User: Which surface does this minibinder cover on its target, a cupin domain-containing protein from Haloprofundus?

Target: MSYRLVDSDAVDPTPDRPCELRRLTAAAGLEQMAVNRFRAEPGEQIPLMYHSHERQEEAFFVLSGTLFVETPEETFEVDEGCLFAVSPGDPQRAHNPEDADAPVDVLAVGAPKVSGDATAYDP

Starting binder: GKSEAEKLLEKIAFQYALIEESWAGEEDEEKKDEIIEKELGVKDKKSIEAVKRLLYEYIKKNLMRR

This is the structural model for those sequences.
């Protein structure tokens, strides 16, 4: 079978993450890209660390709320319905500020799917 | 200063956090288990999972504060 349908609400959250993470990659059998659904409450962040990827391009599509993406140059405010793309080598920290009024719900995509690709950024 | 045990924990926690950010699925899970097995000598799956929770608490308290 080459087609897979995944209801993200049926995928259990991954434990021990800074915000709610549902890993859709394995659930859908994706081999070339990673797909994750994140939900960050006010004050939570998506990554464990402020980081960059050597090879992986990332995109964050905001399903609801507003995503704040800290970068070395500025913090971007990514509203509902917008896509934010991060090139390999560019550091970022995506988060929901503590003073936010609502959670942010995000679909995150990374390609290629590569282990050992992340590097910490020390601002 | 830090004890030798805390220095080791920090080293493992940092490596663990970077693997977790790679978004490579099962290969990441294998690498996380390997680091814990090699550095701490823990092979029991239940104990490995307990170590992961401790590493997350360490990361949360000490490395994520940015």
């Amino acid at each position: 079978m080459s087609y897979r349908l995944v209801d993200s609400d049926a995928v259990d959250p991954t434990p021990d993450r800074p915000c709610e993470l549902r890993r859709l990659t394995a659930a859908a059998g994706l081999e070339q890209m990673a797909v994750n659904r994140f939900r960050a409450e006010p004050g939570e962040q998506i990554p464990l660390m402020y980081h960059s990827h050597e090879r992986q391009e990332e995109a964050f599509f905001v399903l609801s709320g507003t995503l704040f993406v800290e970068t070395p140059e500025e913090t971007f405010e990514v509203d509902e319905g917008c896509l934010f793309a991060v090139s390999p080598g560019d550091p970022q920290r995506a988060h929901n500020p503590e003073d936010a009024d609502a959670p942010v719900d995000v679909l995150a995509v990374g390609a290629p799917k590569v282990s050992g690709d992340a590097t910490a950024y020390d601002p | 200063g830090k004890s030798e045990a805390e220095k080791l924990l920090e080293k493992i926690a940092f490596q663990y956090a970077l693997i977790e950010e790679s978004w490579a699925g099962e290969e990441d899970e294998e690498k996380k288990d390997e680091i814990i097995e090699k550095e701490l000598g823990v092979k029991d799956k239940k104990s490995i999972e307990a170590v992961k929770r401790l590493l997350y608490e360490y990361i949360k308290k000490n490395l994520m504060r940015r």

Expert: The binder's first helix lies across target residues P47 to H51 and S115 to A120, and the following loop reaches the strands around target A34 and A108. Its second helix meets target S115, while its third helix and tail cover target D16 to P18 and L48. All structures and binding outcomes here are computed predictions, not measurements.

User: Call the best design so far the template. What does the binder swap M64N do to it?

Expert: It is computed to be unfavorable. In the binder's tail, M64 rests against target P18, Q45 and L48. Shorter, polar asparagine may cover that patch poorly, but the design has no reliable pose to inspect.

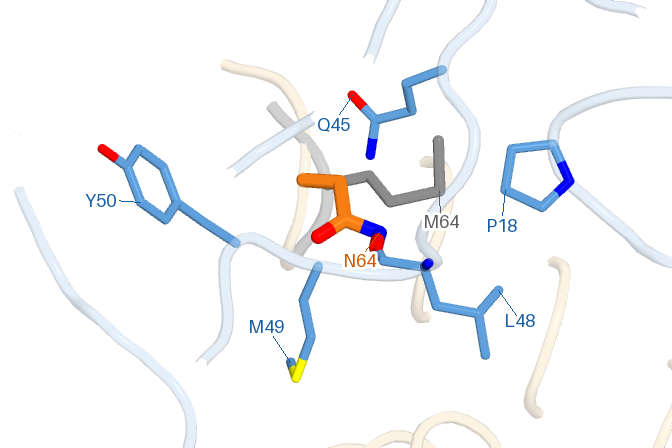
M64N near target P18, Q45 and L48, with the old side chain gray, the new one orange and target residues blue. In every panel, a dashed line is a polar contact in that particular model; the discussion ignores those that don't recur across predictions.

User: What about E29N, K31D and Y56S?

Expert: The calculation disfavors them. Binder Y56, in the third helix, lies against target D16, R17 and L48. In the second helix, K31 hydrogen-bonds to target S115 and E29 grazes target R23. Removing the aromatic ring is a plausible cost, though the swaps are not separated and the new pose is uncertain.

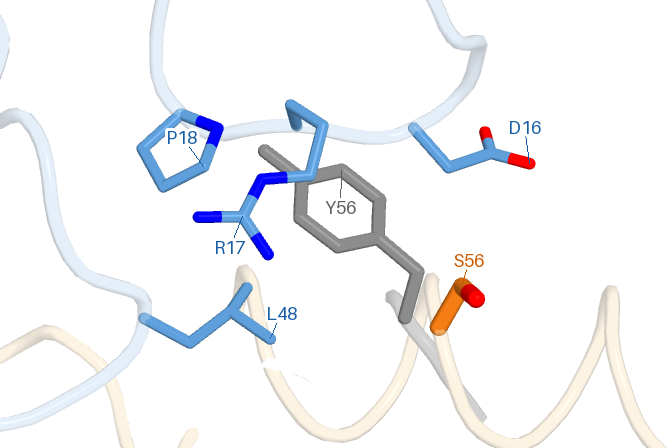
Y56S beside target D16, R17, P18 and L48.

User: And E27R, Y56D and R66K?

Expert: A predicted loss, with no dependable placement. In the template, E27 touches target S115 and R66 pairs with target D122. Aspartate at binder position 56 removes the ring and may also repel target D16.

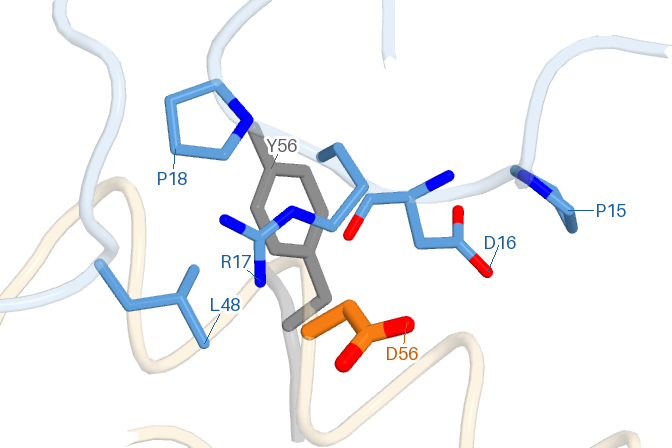
Y56D laid onto the earlier design's pose, near target D16, R17 and L48.

User: How do E21D, W23M and R65K fare?

Expert: They are favored by the calculation and become the template. Binder D21 gives up glutamate's salt bridge to target R17 but hydrogen-bonds to the target backbone at M49 as well as L48. In the binder's loop, W23 lies against target A34, F38, E58, F60 and A108, whereas flexible methionine meets target L21, N36 and F38. Binder position 65 has no lasting contact either way. No single swap can take the credit.

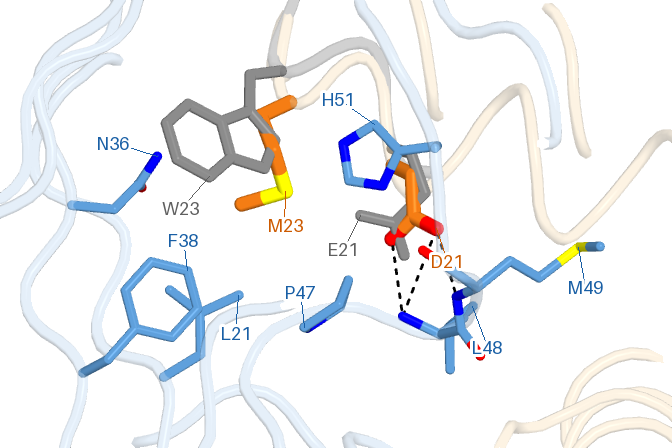
E21D and W23M among target L21, N36, F38, L48 and M49.

User: What comes of A17Q, S22Q and E29A?

Expert: A large predicted loss, and the pose is unresolved. In the binder's first helix, A17 sits against target L48 and M49, and S22 hydrogen-bonds to the target backbone at G116 and D117. Glutamine may be too long for either site. Alanine also cannot keep binder E29's salt bridge to target R23.

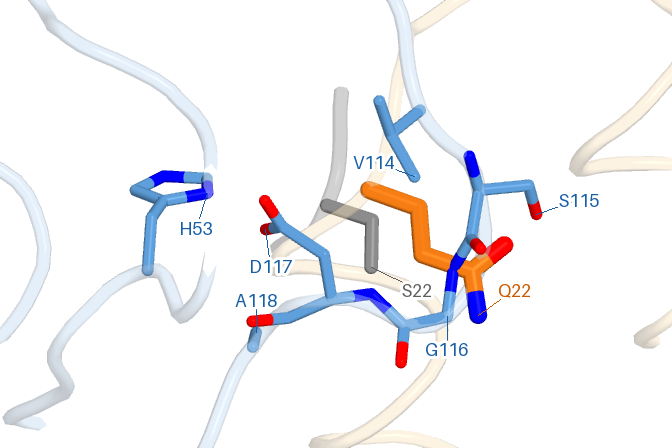
S22Q laid onto the earlier design's pose, near target S115, G116 and D117.

User: What happens with E20R, D28E and E29I?

Expert: This design is computed to be unfavorable. Binder E20 forms salt bridges with target R17 and R23; arginine finds backbone hydrogen bonds but puts a like charge beside R17. Binder I29 loses a salt bridge to target R23, while binder E28 keeps the hydrogen bond to target S115. Poorer charge matching is a likely cause.

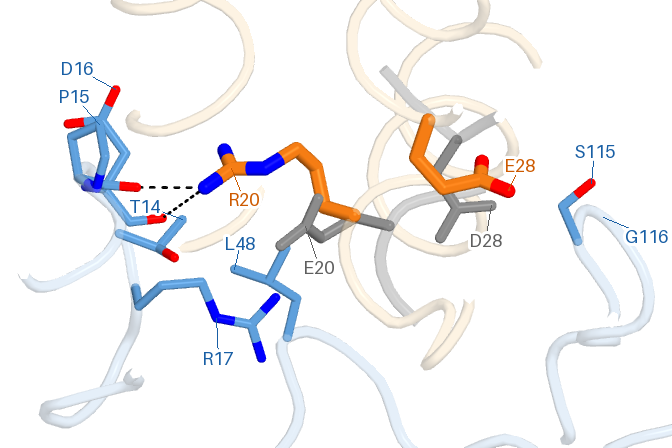
E20R and D28E near target P15, D16, R17 and S115.

User: How about A24V alone?

Expert: A predicted gain, so it joins the template. Alanine in this binder loop touches target V114 and S115, and valine also reaches target A34 and K113. The larger nonpolar group probably fills the space better in this setting. The neighboring binder backbone gains hydrogen bonds to target Q56 and N36.

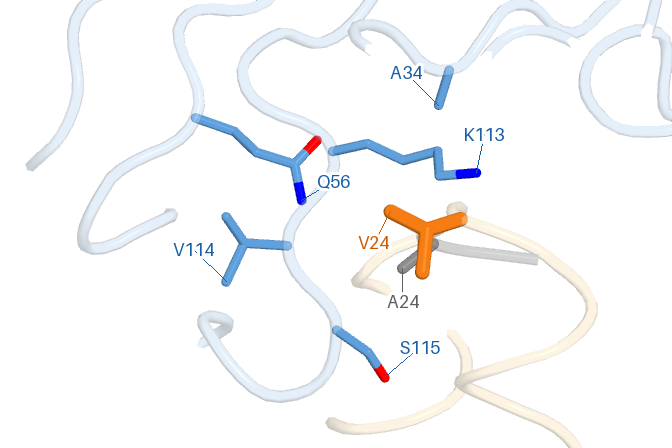
A24V beside target A34, K113, V114 and S115.

User: What do A17P, E20D and K65R do?

Expert: The calculation strongly disfavors them. Binder P17 and D20 keep their predecessors' partners, and R65 gains a salt bridge to target E70, though close to the like-charged target R93. Those contacts hardly explain so large a drop. Proline may distort the first helix, and binder F14 and I59 lose touch with target M49 and L48, respectively.

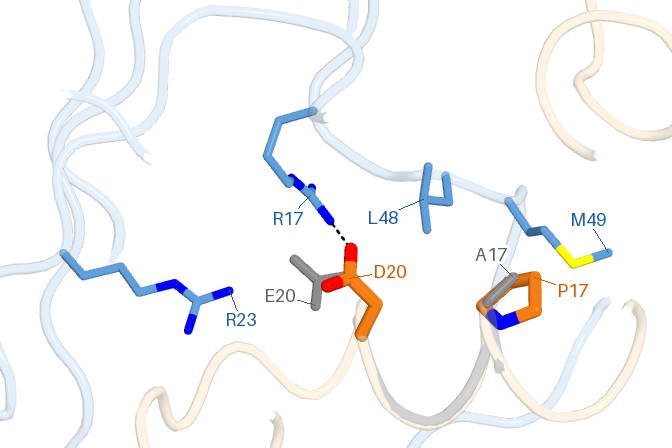
E20D and A17P near target R17, R23, L48 and M49.

User: And D21N, M23D and R53K?

Expert: They are computed to be unfavorable. Binder M23 rests on target F38 and I46 in the template; aspartate loses that packing and sits near the negative target E58, a likely penalty. Binder K53 touches target D16 without arginine's salt bridge, while binder N21 keeps the hydrogen bonds to the target backbone.

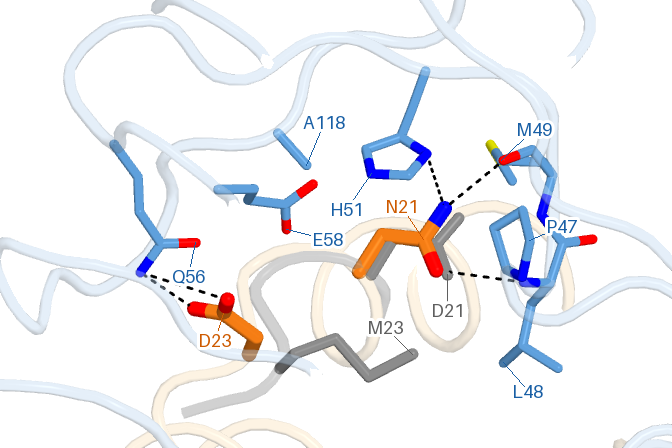
D21N and M23D near target L48, M49, H51 and E58.

User: How does M64Q fare by itself?

Expert: It brings a large predicted loss. Glutamine hydrogen-bonds to the backbone of target L48 but gives up methionine's packing against target P18, Q45 and L48. On this template, the bond seems a poor exchange.

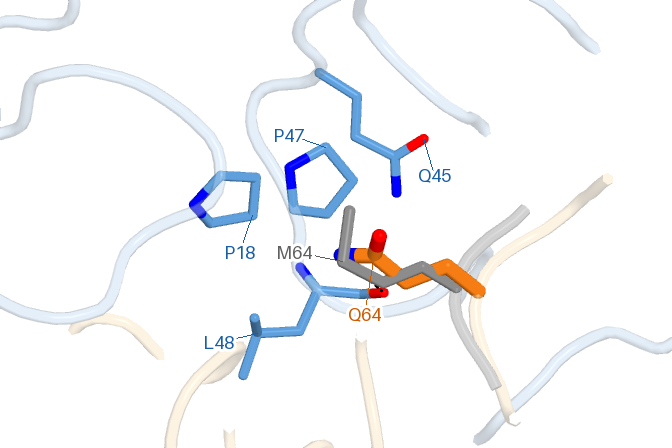
M64Q beside target P18, Q45, P47 and L48.

User: What about A17I, L18H and Y56N?

Expert: They are strongly disfavored by the calculation, and no trustworthy pose emerges. Binder L18 lies over target M49 and A118 to A120, where histidine may be too polar. Isoleucine could crowd target L48 and M49, and Y56N again removes the aromatic ring. Any of these could contribute.

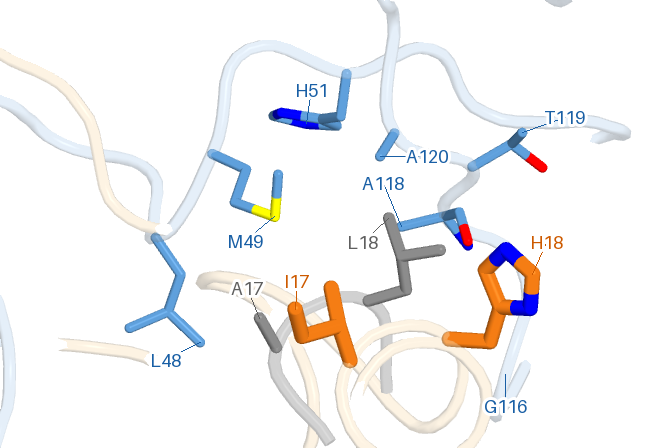
L18H and A17I near target L48, M49, A118 and A120.

User: What is the effect of K31R, R53N and M64P?

Expert: The design is computed to be highly unfavorable, with its placement in doubt. In the template, K31 touches target S115 and R53 pairs with target D16. Neutral asparagine cannot form that salt bridge, and rigid proline probably cannot follow methionine to target P18 and L48.

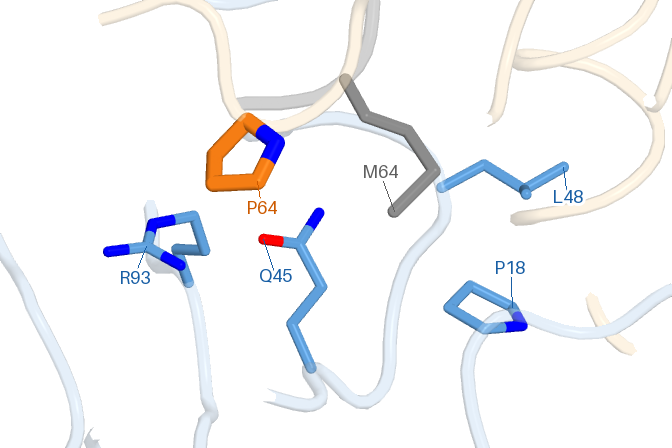
M64P near target P18, Q45, L48 and R93.

User: And A17S, L18I and E27P?

Expert: A large predicted loss. Binder S17 keeps alanine's partners, but I18 exchanges target M49, A118 and T119 for H51, retaining A120. Binder P27 leaves target S115, and the whole pose shifts. Isoleucine's branching near the backbone, or proline's rigidity, may change how the helices sit.

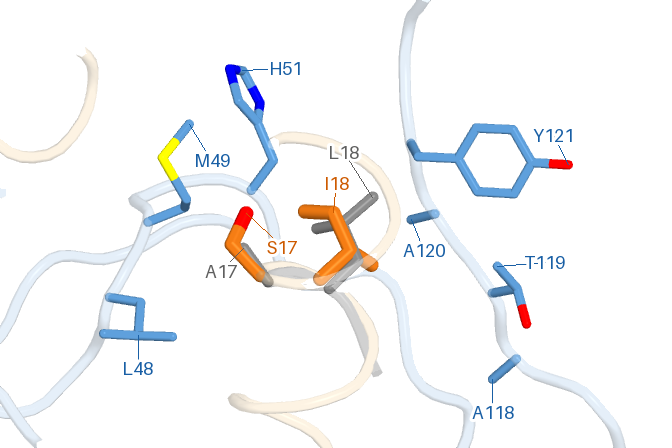
L18I and A17S among target L48, M49, H51 and A120.

User: How do E20M, E29M and L63E turn out?

Expert: The calculation heavily disfavors them and settles on no clear pose. The methionines remove the charges that pair with target R17 and R23, while L63E puts a charge where binder leucine meets the nonpolar target M49. Each looks like a chemical mismatch.

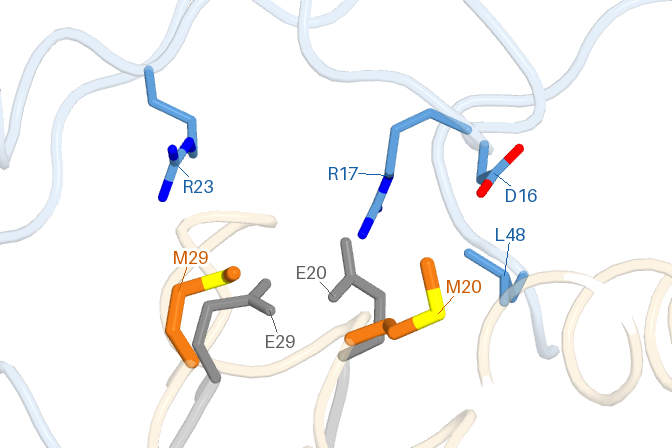
E20M and E29M near target D16, R17, R23 and L48.

User: What happens with V24A, E26D and M64Q?

Expert: They are computed to be favorable and form the new template. Binder A24 keeps only target S115, and binder D26 just brushes target A26, where glutamate has no lasting partner. Binder Q64 again bonds to the target L48 backbone, now also touching target Q45, and binder S22 gains a hydrogen bond to the target A118 backbone. Since M64Q alone does badly and V24A undoes an earlier gain, the swaps appear to depend on context. The contacts do not fully explain it.

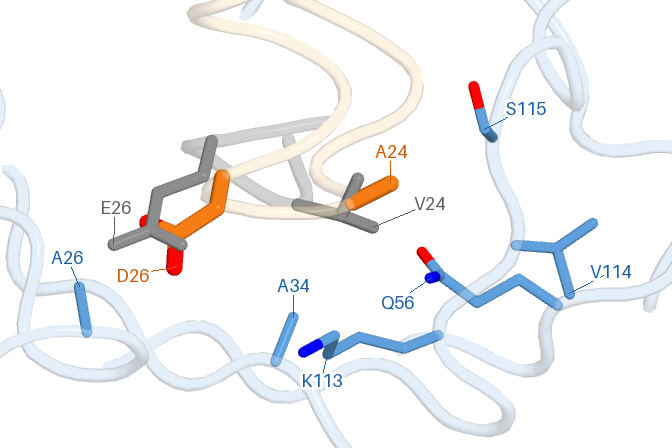
V24A and E26D near target A26, A34, V114 and S115.

User: What does I35L do?

Expert: It is a predicted gain and is carried forward. Neither residue at this second-helix position has a lasting target contact, so the effect is presumably indirect. Leucine may suit the helix better and reposition the loop: binder M23 leaves target F38 for A34 and A108, and its backbone bonds to target Q56.

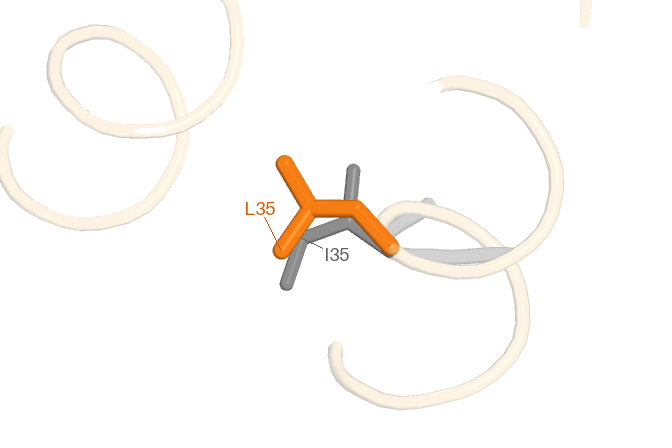
I35L in the binder, with no target residue close enough to be drawn.

User: How about F14V, D21E and M23L?

Expert: They are disfavored by the calculation. Binder V14 keeps target M49 but loses phenylalanine's reach to A120. Binder E21 regains the salt bridge to target R17 while dropping the bond to the target M49 backbone. Binder L23 leaves target A34, A108 and V109 for S115. Reduced nonpolar coverage may outweigh the added salt bridge.

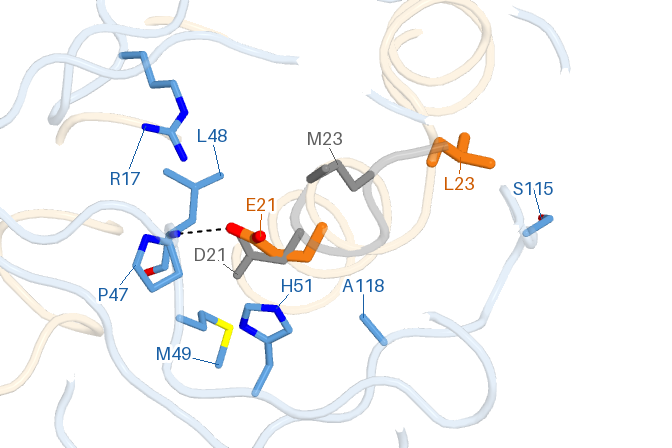
D21E and M23L near target R17, L48, H51 and S115.

User: And D21T?

Expert: A large predicted loss. Binder D21 hydrogen-bonds to the target backbone at L48 and M49, whereas threonine only rests against target H51 and A118. Glutamate and asparagine both keep at least the L48 bond, suggesting that threonine lacks the reach or geometry for this anchor.

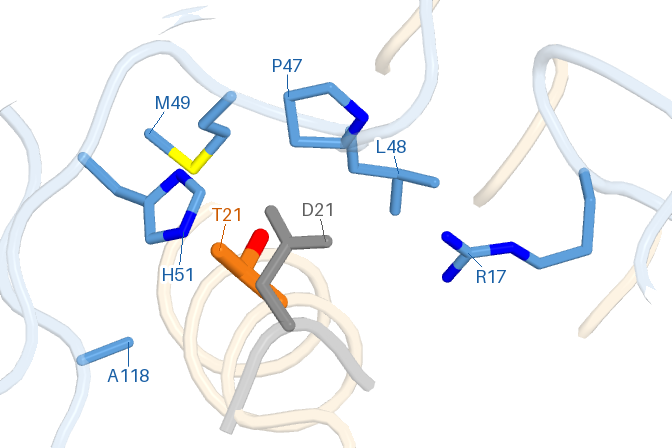
D21T near target L48, M49, H51 and A118.

User: Which design is best overall?

Expert: The template reached with I35L, whose predicted binding is far better than the start's. It carries E21D, W23M, E26D, I35L, M64Q and R65K.

Final binder: GKSEAEKLLEKIAFQYALIEDSMAGDEDEEKKDELIEKELGVKDKKSIEAVKRLLYEYIKKNLQKR

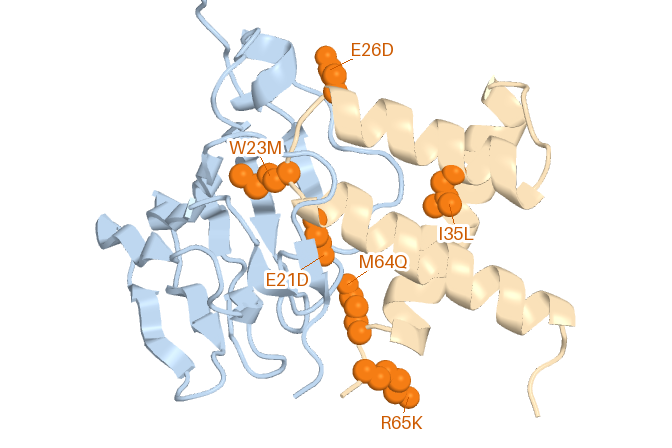
The final complex, with the target pale blue, the binder pale orange and side chains that differ from the start as orange spheres.

User: What does this target want from a binder?

Expert: The predictions favor aspartate at binder position 21, bonding to the target backbone at L48 and M49. Around it they favor nonpolar binder F14 and L18, small A17 and S22, and flexible M23 against the target's strands. Acidic binder E20 and E29 match the target's R17 and R23 patch, binder R53 pairs with target D16, and aromatic binder Y56 covers the adjoining target loop. Much of this rests on grouped swaps, so individual roles are inferred. Leucine is preferred to isoleucine at binder position 35, while the choices at 24 and 64 depend on context.

The calculation disfavors threonine at binder position 21, along with designs that remove the acid at 20 or the ring at 56, enlarge 17 or 22, put a negative charge at 23, or introduce proline at the interface.